The target is dihydrofolate reductase, with the sequence: MSEADPKIVLVAAHARNMVIGRDGDMPWRLPTDLKHFKAVTLGTPVIMGRKTFLSIGRPLPGRANIIVSRSGFAADGVETVASLKAAIELARHHARQSGAAQVSVLGGGEIYAQAIDLADELVLTEVDADIEGDTVFPAIDSSLWQKVSHSDPVKSEKDSHSVRFAVWRRRDR

The starting nanobody, numbered sequentially rather than by an antibody scheme, is: QLQLVESGGGLVQAGGSMRLSCAASRNIEWTPMGWHRQAPGKQRELVAKIDIGSINYADSVKGRFTISRDNTKNTVYLQMNSLKVEDTAVYYCAAERQYDPELYWGQGTQVTVSS

The predicted pose of the binder on its target:
Amino acid sequence: MSEADPKIVLVAAHARNMVIGRDGDMPWRLPTDLKHFKAVTLGTPVIMGRKTFLSIGRPLPGRANIIVSRSGFAADGVETVASLKAAIELARHHARQSGAAQVSVLGGGEIYAQAIDLADELVLTEVDADIEGDTVFPAIDSSLWQKVSHSDPVKSEKDSHSVRFAVWRRRDR
Amino acid sequence: QLQLVESGGGLVQAGGSMRLSCAASRNIEWTPMGWHRQAPGKQRELVAKIDIGSINYADSVKGRFTISRDNTKNTVYLQMNSLKVEDTAVYYCAAERQYDPELYWGQGTQVTVSS
């Protein structure tokens, strides 16, 4: 029907035990995943919570950066909105103007939890370890989601862990 | 957010040894860490860096200095042997950020090598 609405895509790296964060940071170092993350998100609007933005430390180049915060957060190079709904609408506006096929949701955990019910795809990096942490990616209901691709394990010299890249699509629609 | 605190500096005779410590306020297991130094009137220079799968030293300290880490204590060390007067400087611990080229810096610790 309408091809005008860009897909909502969650982009995340998570451990085997679903951990995505510890003490406001990621409990791994994965240059290979950083390259994959850039390839997936470059040219797309990105949506993230304030804590995730502060962990990244600057606006991501080549992407419209949209921060979800109710506190009036402001920084050079970002647009702030008070809700995920507002963020998605603004991100879709940017994507239609630029011709991007998707908007990318980058977390953190609270943002992922709200967004997963709205998402069309999950682009996930599976970190091959159980890792101690305080923030998790929401459970993926396999009755609603189908893993449609799953790479072989990848680990470069500078990666702390082996990873696999996975794509999930919502079964309905 | 990440805090780095150096210790172990002081006065030492040329030819002596000294061990610097850098305590981090958070887990640094996978964080590239380094020691830099700044002599009076000079620019800050990299001394040693520890990363996944590699350790690098400035030519001026190679063979005399050793960087190491203890992840259970979130601490990075610089063992300095065969010290020379020209090693006199403020030594700074540094940590890399994943998405940002700027480093986290400690406050520094003075090392003074006397002849």
């Amino acid at each position: 029907m309408s091809e005008a609405d860009p897909k909502i895509v969650l982009v995340a790296a998570h451990a085997r035990n679903m951990v995505i964060g510890r003490d406001g940071d990621m409990p791994w170092r994965l240059p290979t995943d950083l390259k994959h993350f850039k390839a997936v998100t470059l040219g797309t609007p990105v949506i993230m919570g304030r804590k995730t933005f502060l962990s990244i430390g600057r606006p991501l180049p080549g992407r419209a950066n949209i921060i979800v915060s109710r506190s009036g957060f402001a920084a050079d190079g970002v647009e702030t909105v008070a809700s995920l709904k507002a963020a998605i609408e603004l991100a879709r506006h940017h994507a239609r103007q630029s011709g991007a096929a998707q908007v990318s949701v980058l977390g953190g955990g609270e943002i992922y939890a709200q967004a997963i019910d709205l998402a069309d795809e999950l682009v996930l990096t599976e970190v091959d370890a159980d890792i101690e942490g305080d923030t998790v990616f929401p459970a993926i209901d396999s009755s609603l989601w189908q893993k449609v691709s799953h790479s072989d394990p990848v680990k470069s010299e500078k990666d702390s862990h082996s990873v696999r890249f996975a794509v999930w699509r919502r079964r309905d629609r | 957010q990440l805090q780095l605190v150096e210790s172990g500096g002081g006065l030492v005779q040329a030819g002596g040894s000294m061990r610097l410590s850098c305590a981090a306020s958070r887990n640094i297991e996978w964080t590239p860490m380094g020691w830099h130094r700044q002599a009076p009137g000079k620019q800050r220079e990299l001394v040693a860096k520890i990363d996944i799968g590699s350790i690098n030293y400035a030519d001026s300290v190679k063979g005399r200095f050793t960087i190491s880490r203890d992840n259970t204590k979130n601490t990075v060390y610089l063992q300095m042997n065969s010290l020379k007067v020209e090693d006199t400087a403020v030594y700074y611990c540094a940590a890399e950020r994943q998405y940002d080229p700027e480093l986290y810096w400690g406050q520094g610790t003075q090392v003074t090598v006397s002849s």

All structures and binding outcomes described here are computed predictions, and none comes from an experiment.

The first candidate carries Y99M in the binder's CDR3, and predicted binding is improved over the starting design. The tyrosine lies against target M26, L34, F37 and I56, a largely helical hydrophobic patch, while its backbone hydrogen-bonds to target R58. Methionine gives up M26 but retains the rest. A slimmer, flexible, nonpolar side chain may fit this patch more comfortably than a rigid ring tipped with a hydroxyl. This candidate becomes the incumbent, the design on which further edits are made.

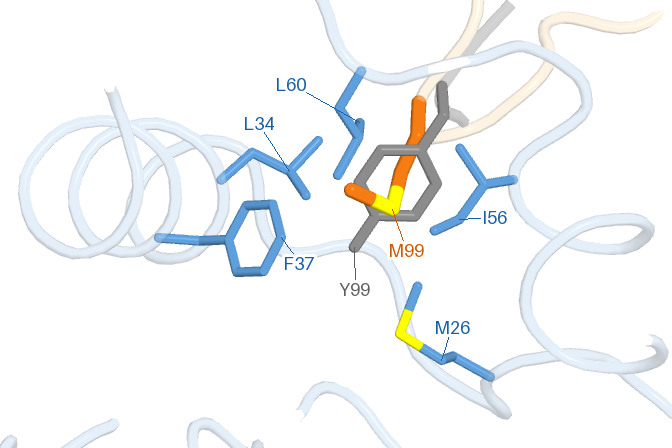
Binder edit Y99M, with the old side chain in gray, the new one in orange, and target M26, L34, F37, I56 and L60 in blue. The close-ups each come from a single predicted structure, whose polar contacts are dashed; a bond that most other predictions lack is treated as absent in the text.

With D51E in CDR2, predicted binding is improved. Aspartate and glutamate both rest against target K158 and form a salt bridge with it, so the kind of interaction stays the same. The extra methylene may let the carboxylate meet this loop lysine with less strain. The backbone of binder R97 also gains a hydrogen bond to target R29, which could contribute. D51E is carried forward alongside Y99M.

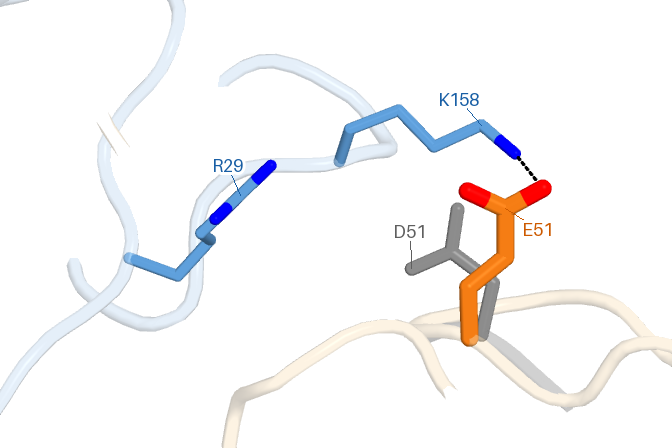
Binder edit D51E beside target R29 and K158.

S54F, also in CDR2, reduces predicted binding. The serine forms a hydrogen bond with target K158, whereas phenylalanine lays its ring against target E157 and K158 and has no hydroxyl to offer. A bulky hydrophobic group is probably a poor partner for this charged stretch of loop, even though it touches the target. The incumbent keeps its serine.

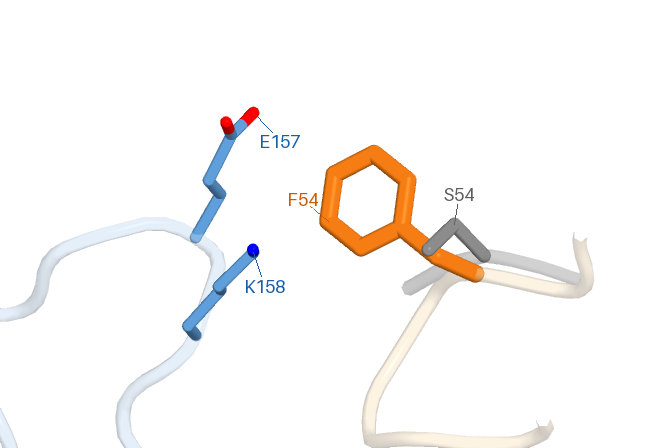
Binder edit S54F with target E157 and K158.

Placing an acid at the same position, S54D, leaves predicted binding essentially unchanged. The hydrogen bond to target K158 disappears, and the aspartate only grazes the lysine, forming no salt bridge despite its opposite charge. The serine's bond therefore seems dispensable, which suggests that phenylalanine suffers more from its bulk or hydrophobicity than from the missing hydroxyl. The edit is not adopted.

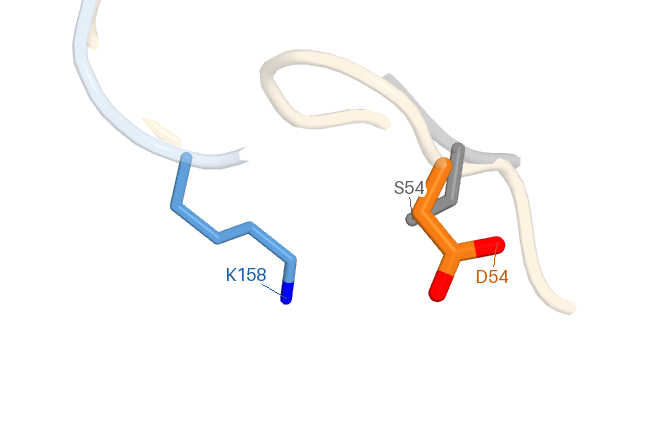
Binder edit S54D near target K158.

For the candidate with R97L in CDR3, predicted binding is reduced. Binder R97 hydrogen-bonds to target R29 through its backbone, while leucine makes only glancing contact there. The neighbors shift as well. Binder E96 gains a backbone hydrogen bond to R29, and binder Q98 comes to lean on R29, losing both its packing against target M26 and its hydrogen bond to that residue's backbone. The arginine may thus matter indirectly, by helping to set the shape of the loop. It stays in the incumbent.

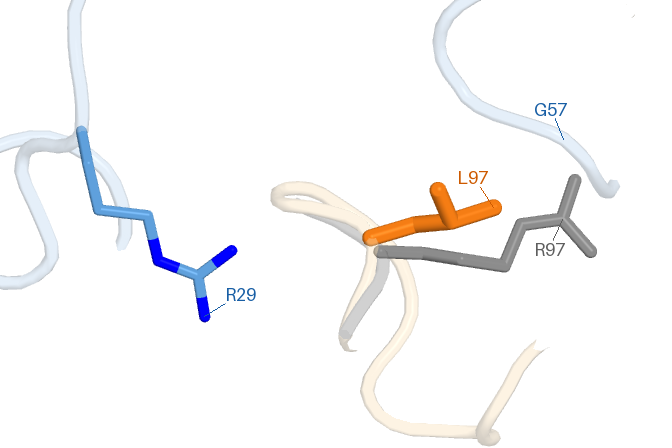
Binder edit R97L with target R29 and G57.

E51G removes a CDR2 side chain, and predicted binding is greatly reduced. The glutamate's salt bridge and packing with target K158 vanish, and glycine finds no lasting contact in their place. Binder S54 also loses its hydrogen bond to the lysine, while binder Q98 picks up contact with target R29. Loss of the charge pair is the likeliest cause, although the flexibility of glycine may also loosen CDR2. E51 is retained.

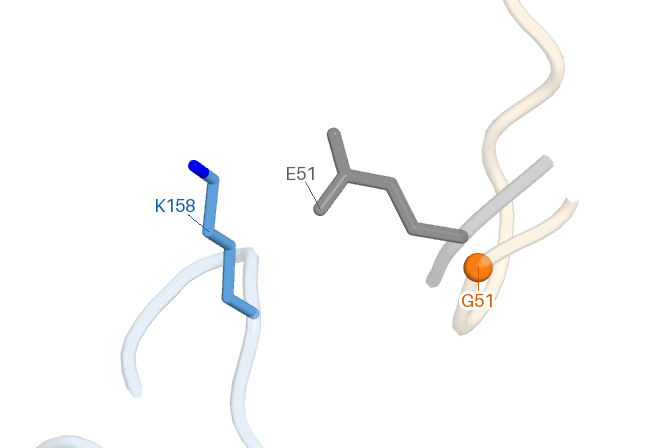
Binder edit E51G and target K158.

Predicted binding is greatly reduced by E96W in CDR3. In the incumbent, this glutamate forms a salt bridge with target R29, a loop arginine that the binder also touches from CDR1 and CDR2. Tryptophan, for all its size, scarcely reaches it, and binder Q98 loses its hydrogen bond to the backbone of target M26. An aromatic ring can stack on an arginine, but here it appears to be no substitute for a negative charge. The incumbent stands.

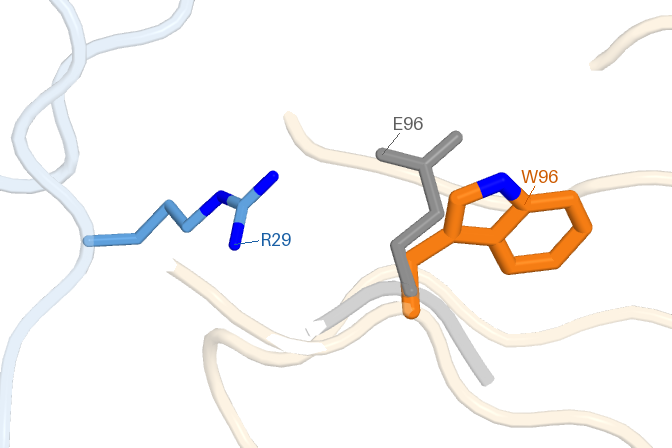
Binder edit E96W beside target R29.

E96R reverses the charge at that position and reduces predicted binding. The salt bridge to target R29 gives way to a hydrogen bond from the binder's backbone, and the adjoining residues change partners. Binder R97 trades its backbone bond to R29 for a salt bridge with target D25. Binder Q98 settles against R29 and moves a hydrogen bond from the backbone of target M26 to that of target L30. These new contacts may explain why the penalty is smaller than with tryptophan. Both results point to an acid at position 96, and the glutamate remains.

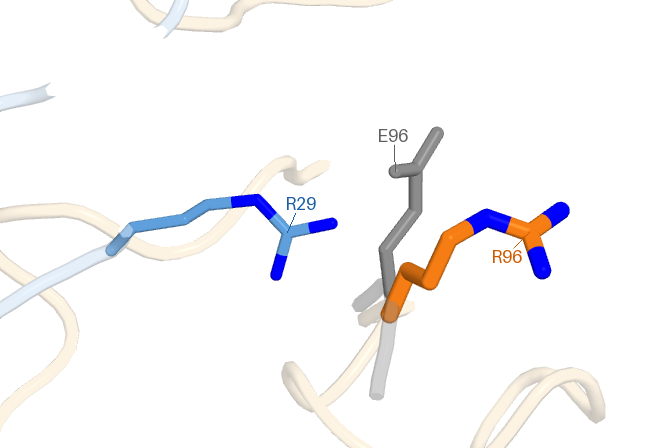
Binder edit E96R beside target R29.

When D100E lengthens an acidic side chain in CDR3, predicted binding is reduced. The aspartate rests on target R58, but the glutamate touches target G57 instead. Binder R97 again gains a salt bridge with target D25, and binder Q98 again contacts target R29 and exchanges its bond to the M26 backbone for one to L30. The same lengthening that helps at position 51 seems here to displace the loop, and a new salt bridge does not make up for it. The edit is set aside.

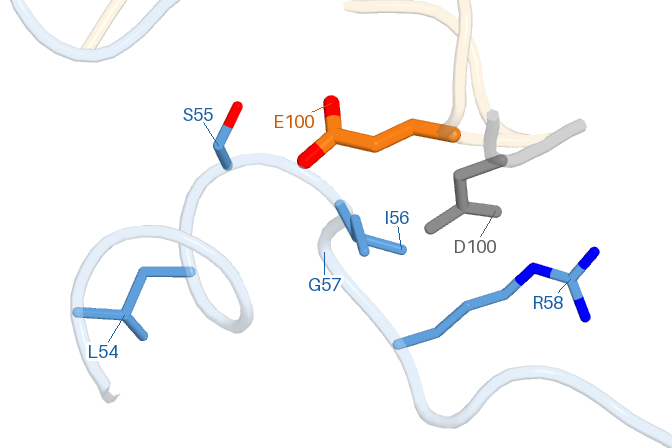
Binder edit D100E along target L54, S55, I56, G57 and R58.

The next candidate combines edits in CDR1 and CDR3, W30Y+Q98R, and its predicted binding is greatly reduced. Tyrosine touches the same target residues as tryptophan: W28, R29, S160 and H161. Arginine keeps the glutamine's packing on target M26 and its hydrogen bonds to the backbones of M26 and W28, and it adds a salt bridge with target D25. These contacts do not explain the loss. The smaller ring may cover its site less fully, or the arginine may fit awkwardly, but the two effects cannot be separated. Neither edit is kept.

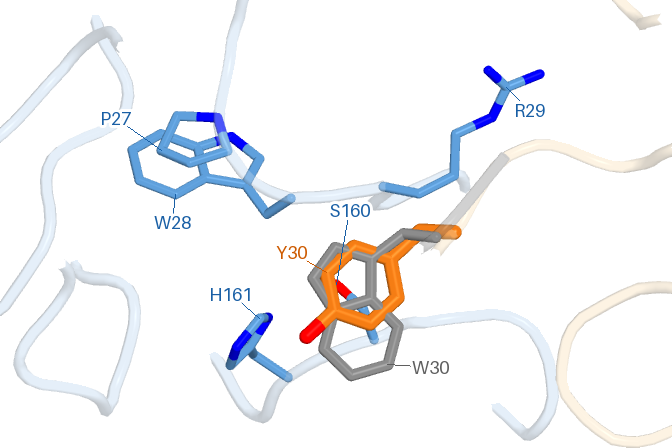
Binder edit W30Y among target P27, W28, R29, S160 and H161.

Q98R+M99D puts adjacent charges into CDR3, and predicted binding is greatly reduced. In the incumbent, Q98 bonds to the target backbone at M26 and W28, and M99 sits against target L34, F37 and I56. The edited binder cannot be placed reliably on the target, so its contacts are unknown. Stripping water from an aspartate to press it onto a hydrophobic patch would be costly and is a plausible cause. However, Q98R is common to this candidate and the previous one, and it may share the responsibility. The pair is dropped.

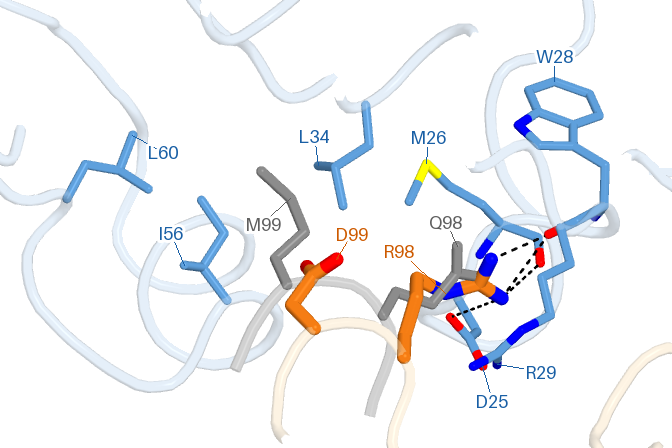
Binder edits Q98R+M99D with target D25, M26, W28, R29, L34, I56 and L60.

On its own, the CDR3 edit Q98Y greatly reduces predicted binding. The glutamine's hydrogen bonds to the backbones of target M26 and W28 are lost. Tyrosine instead spreads over target M26, R29 and L34 and bonds to the backbone of L30, while binder W30 loses contact with R29. Backbone groups demand well-aligned polar partners, and a compact amide probably serves this loop in a way that broader packing cannot replace. Q98 stays.

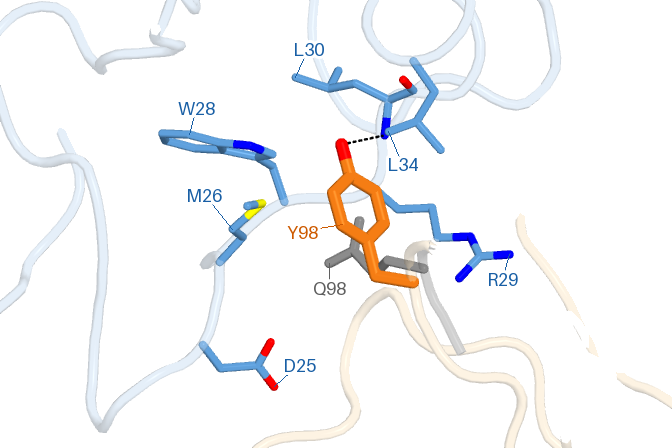
Binder edit Q98Y among target D25, M26, W28, R29, L30 and L34.

With M99I+D100N in CDR3, predicted binding is improved. Isoleucine still touches target L34 and I56, though it lacks the methionine's contact with F37 and the backbone hydrogen bond to R58. Asparagine rests on target R58 as the aspartate does, and it adds a hydrogen bond to the backbone of target I56. An amide can donate a hydrogen bond to a backbone carbonyl, which a carboxylate cannot, and a branched isoleucine has less flexibility to lose than methionine. Either could account for the gain, since neither is tested alone. Both edits pass into the new incumbent.

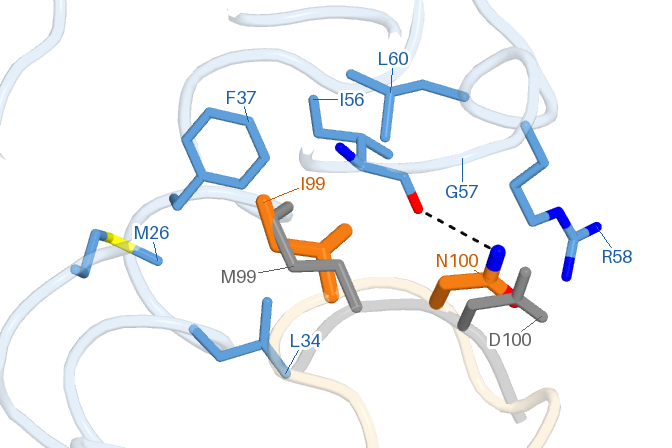
Binder edits M99I+D100N with target M26, L34, F37, I56, G57, R58 and L60.

In CDR1, R26I leaves predicted binding greatly reduced. This binder arginine, which bonds to the backbone of target D23 in the starting design, lies against target D25 in the incumbent and forms a salt bridge with it. The short, uncharged isoleucine holds no consistent contact with the target. In CDR3, binder P101 parts from target R58, binder E96 and Q98 gain contacts with target R29, and binder I99 reaches target M26. These additions apparently fall well short of replacing the charge pair, and R26 is kept.

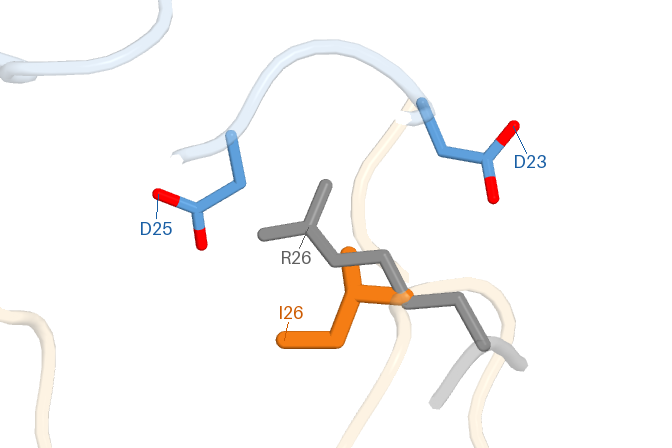
Binder edit R26I near target D23 and D25.

R97S puts a small polar residue into CDR3, and predicted binding is greatly reduced. Serine preserves the backbone hydrogen bond to target R29. Elsewhere, binder I99 gains contact with target M26 and binder P101 loses contact with target R58. Such modest changes do not account for so large a drop. Taken with R97L, the result suggests that the arginine side chain contributes something of its own, perhaps support for the loop or a favorable charge near target D25. The incumbent is unaltered.

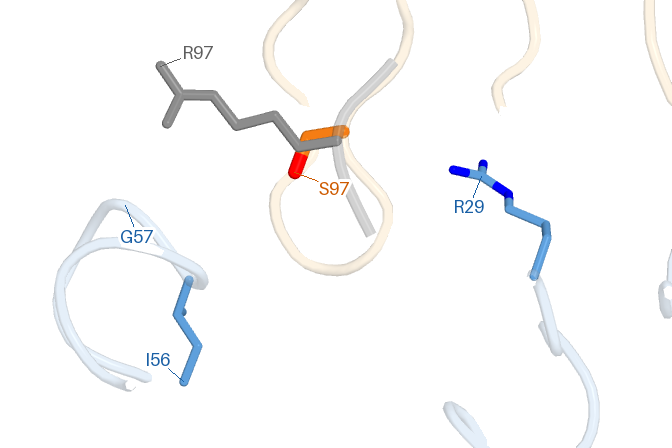
Binder edit R97S with target R29, I56 and G57.

The best design overall carries D51E+M99I+D100N, with M99I superseding the earlier Y99M to give a net change of Y99I. Its predicted binding is greatly improved over the starting design, and its interface is modelled with confidence. Its sequence is: QLQLVESGGGLVQAGGSMRLSCAASRNIEWTPMGWHRQAPGKQRELVAKIEIGSINYADSVKGRFTISRDNTKNTVYLQMNSLKVEDTAVYYCAAERQINPELYWGQGTQVTVSS

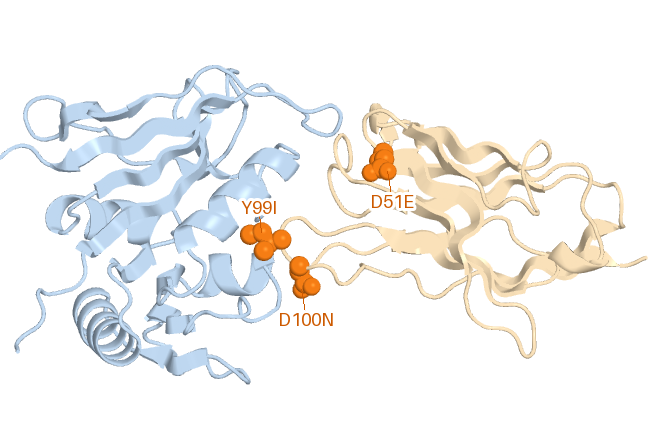
The whole final complex, with the target in pale blue, the binder in pale orange, and the side chains that differ from the start as orange spheres.

The predictions favor a binder that meets this target's charged loops with opposite charges: arginine at binder position 26 for target D25, glutamate in preference to aspartate at 51 for target K158, and glutamate at 96 for target R29. They also favor glutamine at 98, bonding to the target backbone at M26 and W28, and a nonaromatic hydrophobic residue at 99, against target L34 and I56. Isoleucine at 99 paired with asparagine at 100 is the best combination examined. Arginine is preferred at 97, although its modelled bond uses only the backbone. Binder W30, P32 and I52 supply packing around target R29, and binder P101 against target R58, but none of these is varied alone.

The changes to avoid, by the same predictions, are removing any of those salt bridges, putting an aromatic ring at 54, 96 or 98, lengthening the acid at 100, and probably placing a charge at 99. Both pairings that include Q98R are also disfavored. Position 54 accepts either serine or aspartate. Extra contacts are no guarantee of better predicted binding, particularly when they come with CDR3 shifting so that Q98 loses its hold on the backbone of target M26.